# Tuning a nanobody against holo-[acyl-carrier-protein] synthase

The target is holo-[acyl-carrier-protein] synthase from Chlamydia pneumoniae.

Target sequence: MEIIHIGTDIIEISRIREAIATHGNRLLNRIFTEAEQKYCLEKTDPIPSFAGRFAGKEAVAKALGTGIGSVVAWKDIEVFKVSHGPEVLLPSHVYAKIGISKVILSISHCKEYATATAIALA

Starting nanobody, numbered sequentially rather than by an antibody scheme: QLQLVESGGGLVQAGGSMRLSCAASGFTGNYIVGWHRQAPGKQRELVAKIFFDMELYDDSVKGRFTISRDNTKNTVYLQMNSLKVEDTAVYYCAAIPINAGRAKIYWGQGTQVTVSS

A model of the two together, with the target as the first chain:
């Protein structure tokens, strides 16, 4: 398996908190799937988890080389938790178009920041 | 001054219904609000919460309890149907403002719900 690209992102959790406070449901539903929102809501404070997933989607888009836009939209990148950490689900046409077989993802956060790293593999 | 006041608790027979209310005052902006409960000798546990239009329920109450919010009255409700003896607990309203700054949980003083068989 060959590493094609790597992407990383870091974001202030306060920026995500302010954006959600300002834009509400419109922002949440634009960026996050229902499954992602329910997972984050299970936390006492869901905002760090939302920030982690935001950073995760940015990192994935960078690893794909596309950014977020017409080729790969926010909700085309779904982050879900399994026993070993976060995993990424993408539409099959994205794998074919980019020429990758897998994207792996790691997310971490502290009190003030969330960061993510994604690796695209062929 | 942020304040949560619960009401509506009391004694009810198993199979019955009850509605709890939580009046919130001093909260500006958006907040997560919900209900927790604590049975004798147990830890306080989440029952239900609401954030914008998304509702989350503990599995033990799913299908029997409904959380709702009236933003014009700054009041959150918990409709409890098909009550069971194991639902007996002190029920607490809790809120987390999501505005800028550090998250903090605000608690009400609680209201007793007793379900008799």
């Amino acid at each position: 398996m060959e590493i094609i690209h790597i992407g990383t992102d870091i974001i202030e959790i306060s920026r995500i908190r302010e954006a959600i406070a300002t834009h509400g449901n419109r922002l949440l539903n634009r960026i996050f799937t229902e499954a992602e929102q329910k997972y984050c809501l299970e936390k006492t404070d869901p905002i760090p988890s939302f920030a982690g997933r935001f950073a995760g989607k940015e990192a994935v888009a960078k690893a794909l080389g596309t950014g977020i836009g017409s080729v790969v939209a926010w909700k085309d990148i779904e982050v879900f938790k399994v026993s070993h950490g976060p995993e990424v689900l993408l539409p099959s046409h994205v794998y074919a178009k980019i020429g990758i077989s897998k994207v792996i993802l790691s997310i971490s956060h502290c009190k003030e920041y969330a960061t993510a790293t994604a690796i695209a593999l062929a | 001054q942020l304040q949560l006041v619960e009401s509506g608790g009391g004694l009810v027979q198993a199979g019955g219904s009850m509605r709890l209310s939580c009046a919130a005052s001093g909260f500006t902006g958006n907040y997560i609000v919900g209900w927790h409960r604590q049975a004798p000798g147990k830890q306080r546990e989440l029952v239900a919460k609401i954030f914008f239009d998304m509702e989350l329920y503990d599995d033990s109450v799913k299908g029997r309890f409904t959380i709702s919010r009236d933003n014009t009255k700054n009041t959150v409700y918990l409709q409890m149907n098909s009550l069971k003896v194991e639902d007996t607990a002190v029920y607490y309203c809790a809120a987390i403002p999501i505005n800028a700054g550090r998250a903090k949980i605000y608690w009400g003083q609680g209201t007793q719900v007793t379900v008799s068989s």

All structures and outcomes here are computed rather than measured, so every statement about binding is a prediction drawn from a modelled interface.

## Round 1: D53Y

In silico, D53Y should lower affinity for the target. Asp53, in the nanobody's CDR2 loop, hydrogen-bonds to Asn25 on a target helix, whereas Tyr53 only grazes it. A carboxylate probably suits this amide better than a bulky aromatic ring does. The starting design remains the current lead.

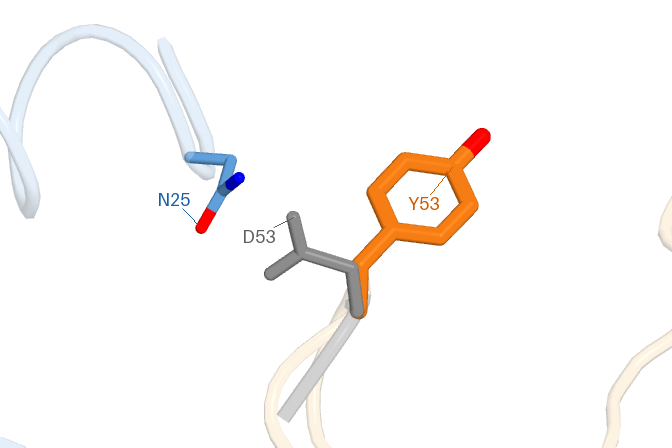
D53Y beside target Asn25, with the old side chain in gray, the new one in orange and the target in blue. In every panel, a dashed line is a polar contact in that particular model; the text goes by what most predictions agree on, which may be fewer bonds.

## Round 2: M54T and G101P

The M54T/G101P variant is predicted to be an improved binder. In CDR2, Met54 lies against target Glu34, Gln37, Lys38 and Leu41. The shorter Thr54 gives up Glu34, keeps the others and adds a hydrogen bond to Gln37. In CDR3, Pro101 loses glycine's backbone hydrogen bond to target Arg17, while nanobody Ile32 gains contact with target Leu41.

Threonine's mix of hydroxyl and methyl groups plausibly suits this partly polar patch, but neither mutation is tested alone. Both enter the current lead.

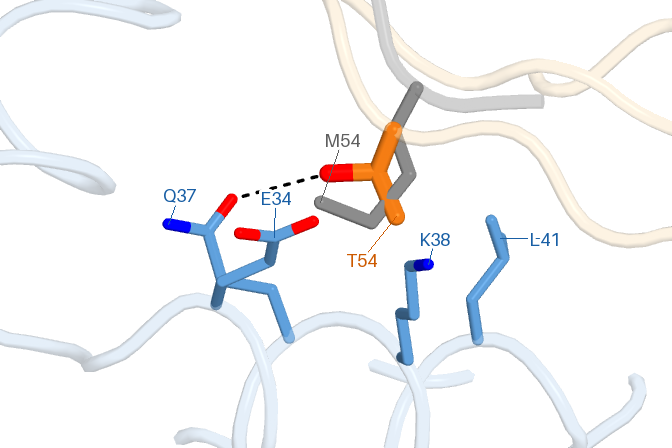
M54T among target Glu34, Gln37, Lys38 and Leu41.

## Round 3: E55T

Under E55T, predicted binding is essentially unaffected. Glu55 in CDR2 only brushes target Lys38, and Thr55 forms a backbone hydrogen bond to it. The new bond may simply offset a weak charge attraction lost with the glutamate. The current lead keeps Glu55.

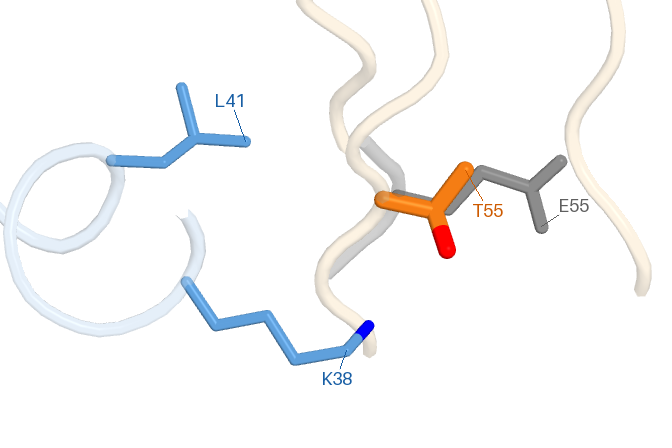
E55T near target Lys38 and Leu41.

## Round 4: I32V

The computed outcome of I32V is a slight gain in binding. In CDR1, both Ile32 and Val32 rest against target Leu41 and Pro46, so the smaller side chain appears sufficient for this nonpolar patch. The unchanged contacts do not explain the gain. Val32 joins the current lead.

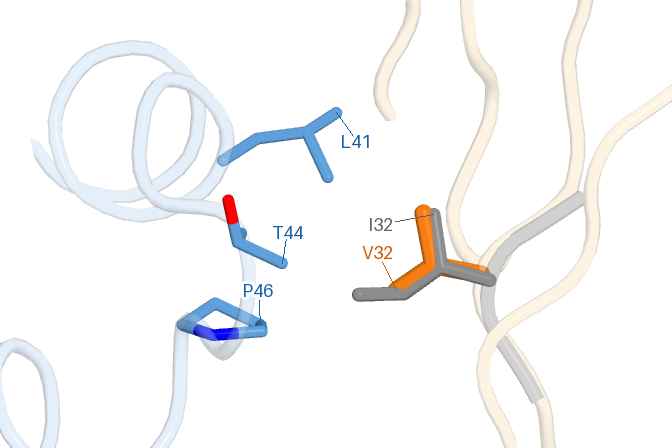
I32V with target Leu41, Thr44 and Pro46.

## Round 5: K49L, D53T and I96N

In silico, K49L, D53T and I96N together should lower affinity sharply. In the current lead, CDR2 Lys49 hydrogen-bonds to the backbone of target Leu41 and Lys43, Asp53 bonds to target Asn25, and CDR3 Ile96 leans on target Thr44.

The variant cannot be placed reliably on the target, so its contacts are unknown. Leucine's side chain cannot donate lysine's hydrogen bonds, which may contribute, though any of the mutations could be responsible. None is kept.

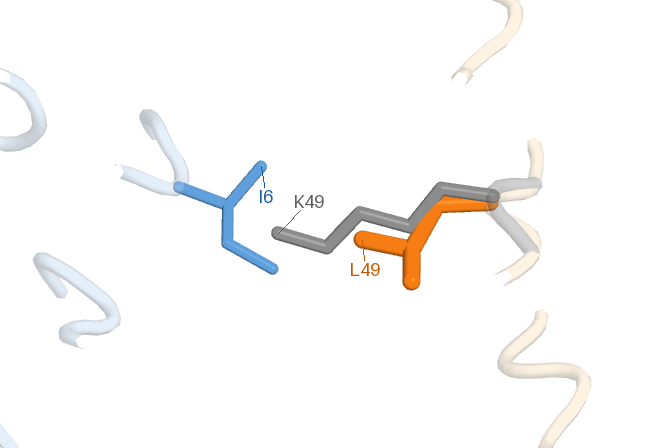
K49L with target Ile6, the previous binder superimposed on the new pose.

## Round 6: D53E and I96R

The D53E/I96R variant is modelled as a severely compromised binder. Glutamate lengthens the acidic side chain that bonds to target Asn25, and arginine puts a long, charged group where isoleucine meets target Thr44. No trustworthy pose emerges, so contacts cannot explain the loss. The current lead stands.

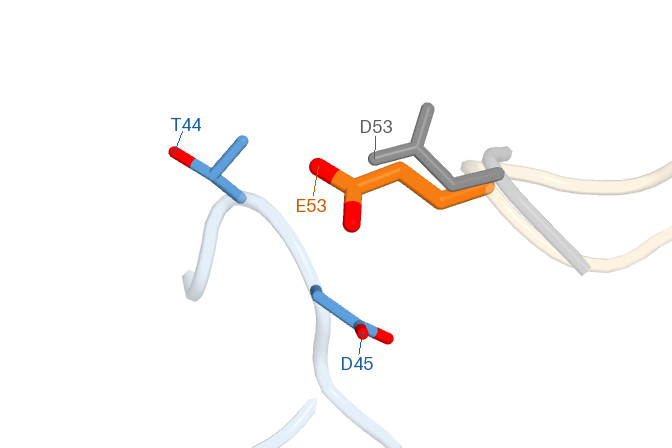
D53E with target Thr44 and Asp45, the previous binder overlaid on the new pose.

## Round 7: T54F and E55D

Under T54F and E55D, predicted binding is far worse. Phe54 still touches target Gln37 and Lys38 and reaches Asn29 and Glu34, but it loses threonine's hydrogen bond to Gln37 and its packing against Leu41. Asp55, like Glu55, only skims target Lys38 and Leu41, and nanobody Lys49 picks up contact with target Glu42.

The ring may fit poorly against this helix despite its wider reach, although its effect is not separated from that of E55D. Both mutations are dropped.

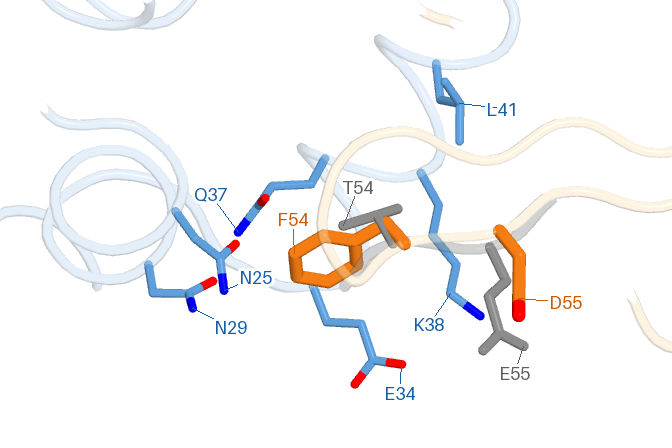
T54F and E55D with target Asn25, Asn29, Glu34, Gln37, Lys38 and Leu41.

## Round 8: N30K, K49W and I98Y

The expected outcome of N30K, K49W and I98Y is a large loss of binding. In the current lead, CDR1 Asn30 hydrogen-bonds to the target backbone at Ala21, as Lys49 does at Leu41 and Lys43. Ile98 in CDR3 contacts target Ile47 and makes a backbone hydrogen bond to target Arg17.

Each replacement is larger and might crowd the interface, but the variant's pose is too uncertain to confirm this. The current lead is unchanged.

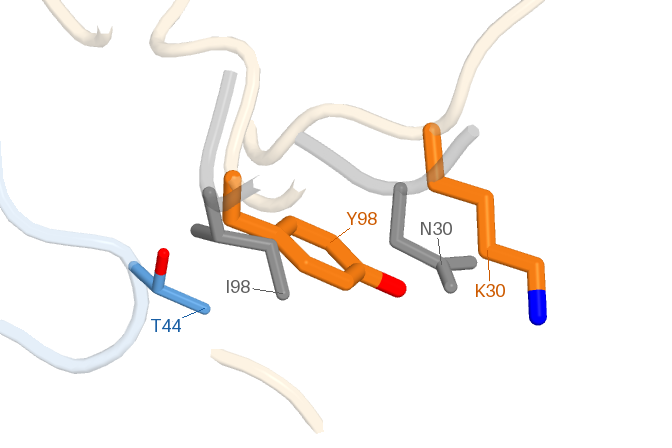
I98Y and N30K with target Thr44, the previous binder superimposed on the new pose.

## Round 9: D53E, I96A and R102G

In silico, D53E, I96A and R102G should leave affinity about the same. Glu53 preserves aspartate's hydrogen bond and packing with target Asn25. Ala96 largely loses isoleucine's contact with target Thr44, and Gly102 replaces a CDR3 arginine that only grazes target Asp45 and Lys111.

Elsewhere, nanobody Phe51 and Ala103 gain contact with target Ile20 and Thr44, respectively, perhaps compensating. The variant is not carried forward.

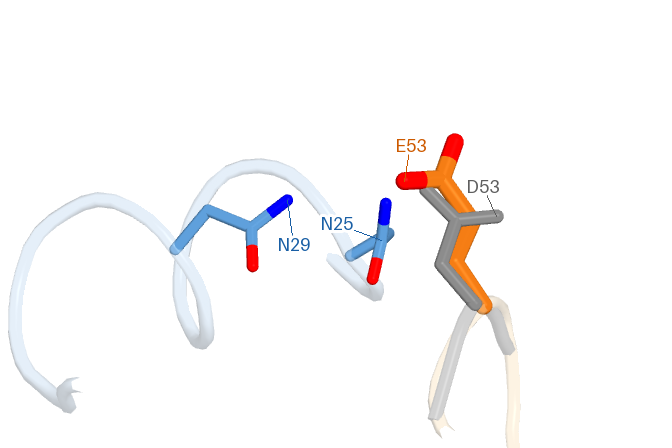
D53E beside target Asn25 and Asn29.

## Round 10: D53E, E55T and A100I

The D53E/E55T/A100I variant is predicted to be a slightly improved binder. Glu53 maintains the bond to target Asn25, and Thr55 turns a glancing contact with target Lys38 into a backbone hydrogen bond. In CDR3, Ile100 loses alanine's backbone bond to target Arg17, while nearby Ile98 gains packing against target Ala21.

E55T alone looks neutral in round 3, so the benefit may come from the other mutations or from the combination. All three enter the current lead.

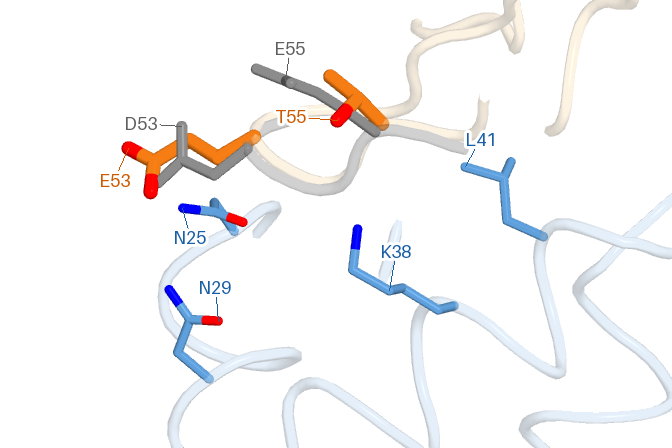
D53E and E55T with target Asn25, Asn29, Lys38 and Leu41.

## Round 11: T55I, N99Y and I105T

Under T55I, N99Y and I105T, modelled binding is worse. Ile55 loses the backbone hydrogen bond to target Lys38. CDR3 positions 99 and 105 make only faint contact with target Arg17 and Thr44, respectively, both before and after.

Other residues shift too. Nanobody Asn30 and Ile98 lose their hold on target Ala21, and Phe51 comes off target Pro46. New packing of nanobody Phe52 on target Ile20 and Ile98 on target Pro46 apparently fails to compensate. The mutations are discarded.

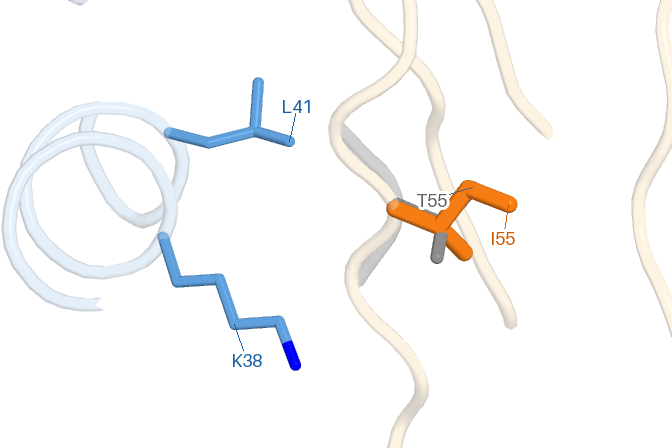
T55I near target Lys38 and Leu41.

## Round 12: F51L and N99T

The computed outcome of F51L and N99T is no real change in binding. Phe51 in CDR2 sits in a hydrophobic patch of target Ile20, Leu28, Leu41, Pro46 and Phe50, which the smaller Leu51 scarcely reaches. Thr99, like Asn99, only brushes the target.

Nanobody Phe52 gains contact with target Ile20, while Ile98 loses target Ala21. The contacts do not fully explain why the lost packing costs so little. The current lead stays.

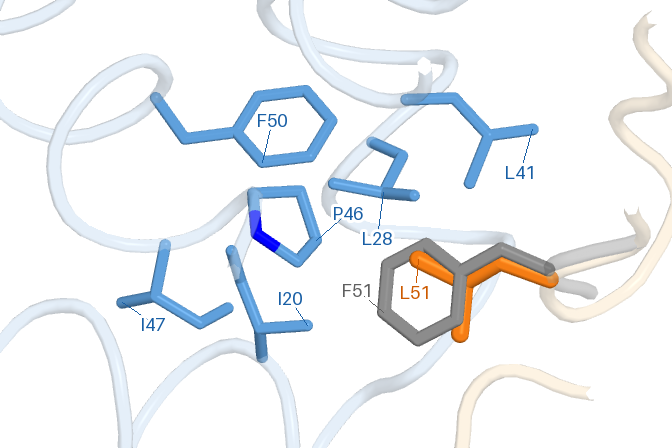
F51L among target Ile20, Leu28, Leu41, Pro46, Ile47 and Phe50.

## Round 13: I96R, N99T and K104P

In silico, I96R, N99T and K104P should raise affinity slightly. Arg96 trades isoleucine's packing on target Thr44 for a hydrogen bond to that loop residue's backbone. Thr99 remains peripheral, neither Lys104 nor Pro104 touches the target consistently, and nanobody Ile98 gains contact with target Ile20.

The new bond may help, or proline may stiffen CDR3. Glu53 and Arg96, the pair that fares so poorly in round 6, now coexist, suggesting that their effect depends on the surrounding sequence. All three mutations join the current lead.

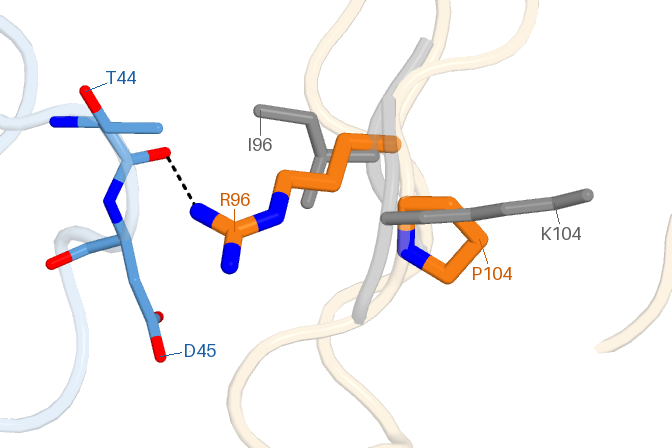
I96R and K104P with target Thr44 and Asp45.

## Round 14: F51L

The F51L variant is predicted to bind about as well as the current lead. Phe51 presses against target Leu28, Leu41 and Phe50, whereas Leu51 touches them only lightly. Nanobody Ile98 and Arg102 also lose packing with target Ala21 and Lys111, respectively. As in round 12, a smaller hydrophobic side chain seems adequate, though the contacts do not show why. Phe51 is retained.

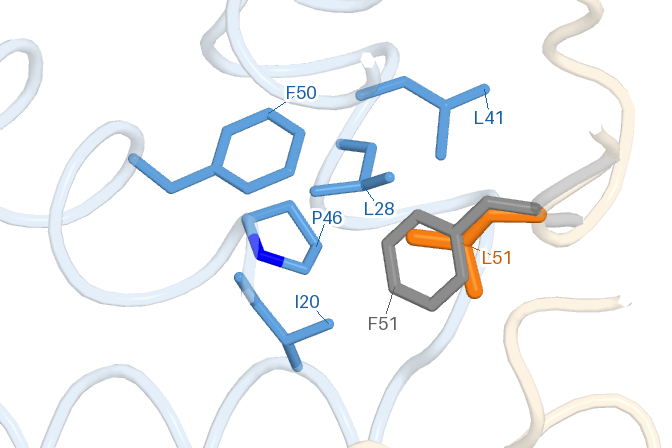
F51L with target Ile20, Leu28, Leu41, Pro46 and Phe50.

## What the predictions favor

The best design is the lead from round 13, which is predicted to bind far better than the starting nanobody. It carries I32V, D53E, M54T, E55T, I96R, N99T, A100I, G101P and K104P.

Final sequence: QLQLVESGGGLVQAGGSMRLSCAASGFTGNYVVGWHRQAPGKQRELVAKIFFETTLYDDSVKGRFTISRDNTKNTVYLQMNSLKVEDTAVYYCAARPITIPRAPIYWGQGTQVTVSS

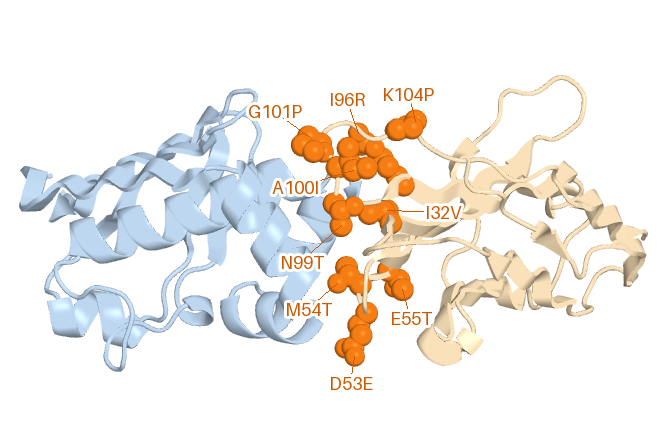
The final complex, with the target in pale blue, the nanobody in pale orange and the side chains that differ from the start as orange spheres.

The predictions favor a hydrophobic center, with nanobody Val32, Phe51, Phe52 and Leu56 covering the target surface around Leu28, Leu41 and Pro46, and nanobody Ile98 meeting target Ile20, Ala21 and Ile47. Extra bulk is not always rewarded: valine slightly outperforms isoleucine at position 32, and leucine matches phenylalanine at 51.

Around that center, they favor hydrogen bonding: aspartate or glutamate at nanobody position 53 for target Asn25, a compact threonine at 54 for target Gln37, and a backbone bond from Thr55 to target Lys38. Nanobody Asn30, Lys49 and, in a suitable context, Arg96 bond to the target's backbone.

The clearest thing to avoid is tyrosine at position 53. Phenylalanine at 54, isoleucine at 55, nonpolar replacements for Lys49 and larger residues at 30 and 98 also accompany predicted losses, although each is tested only alongside other mutations.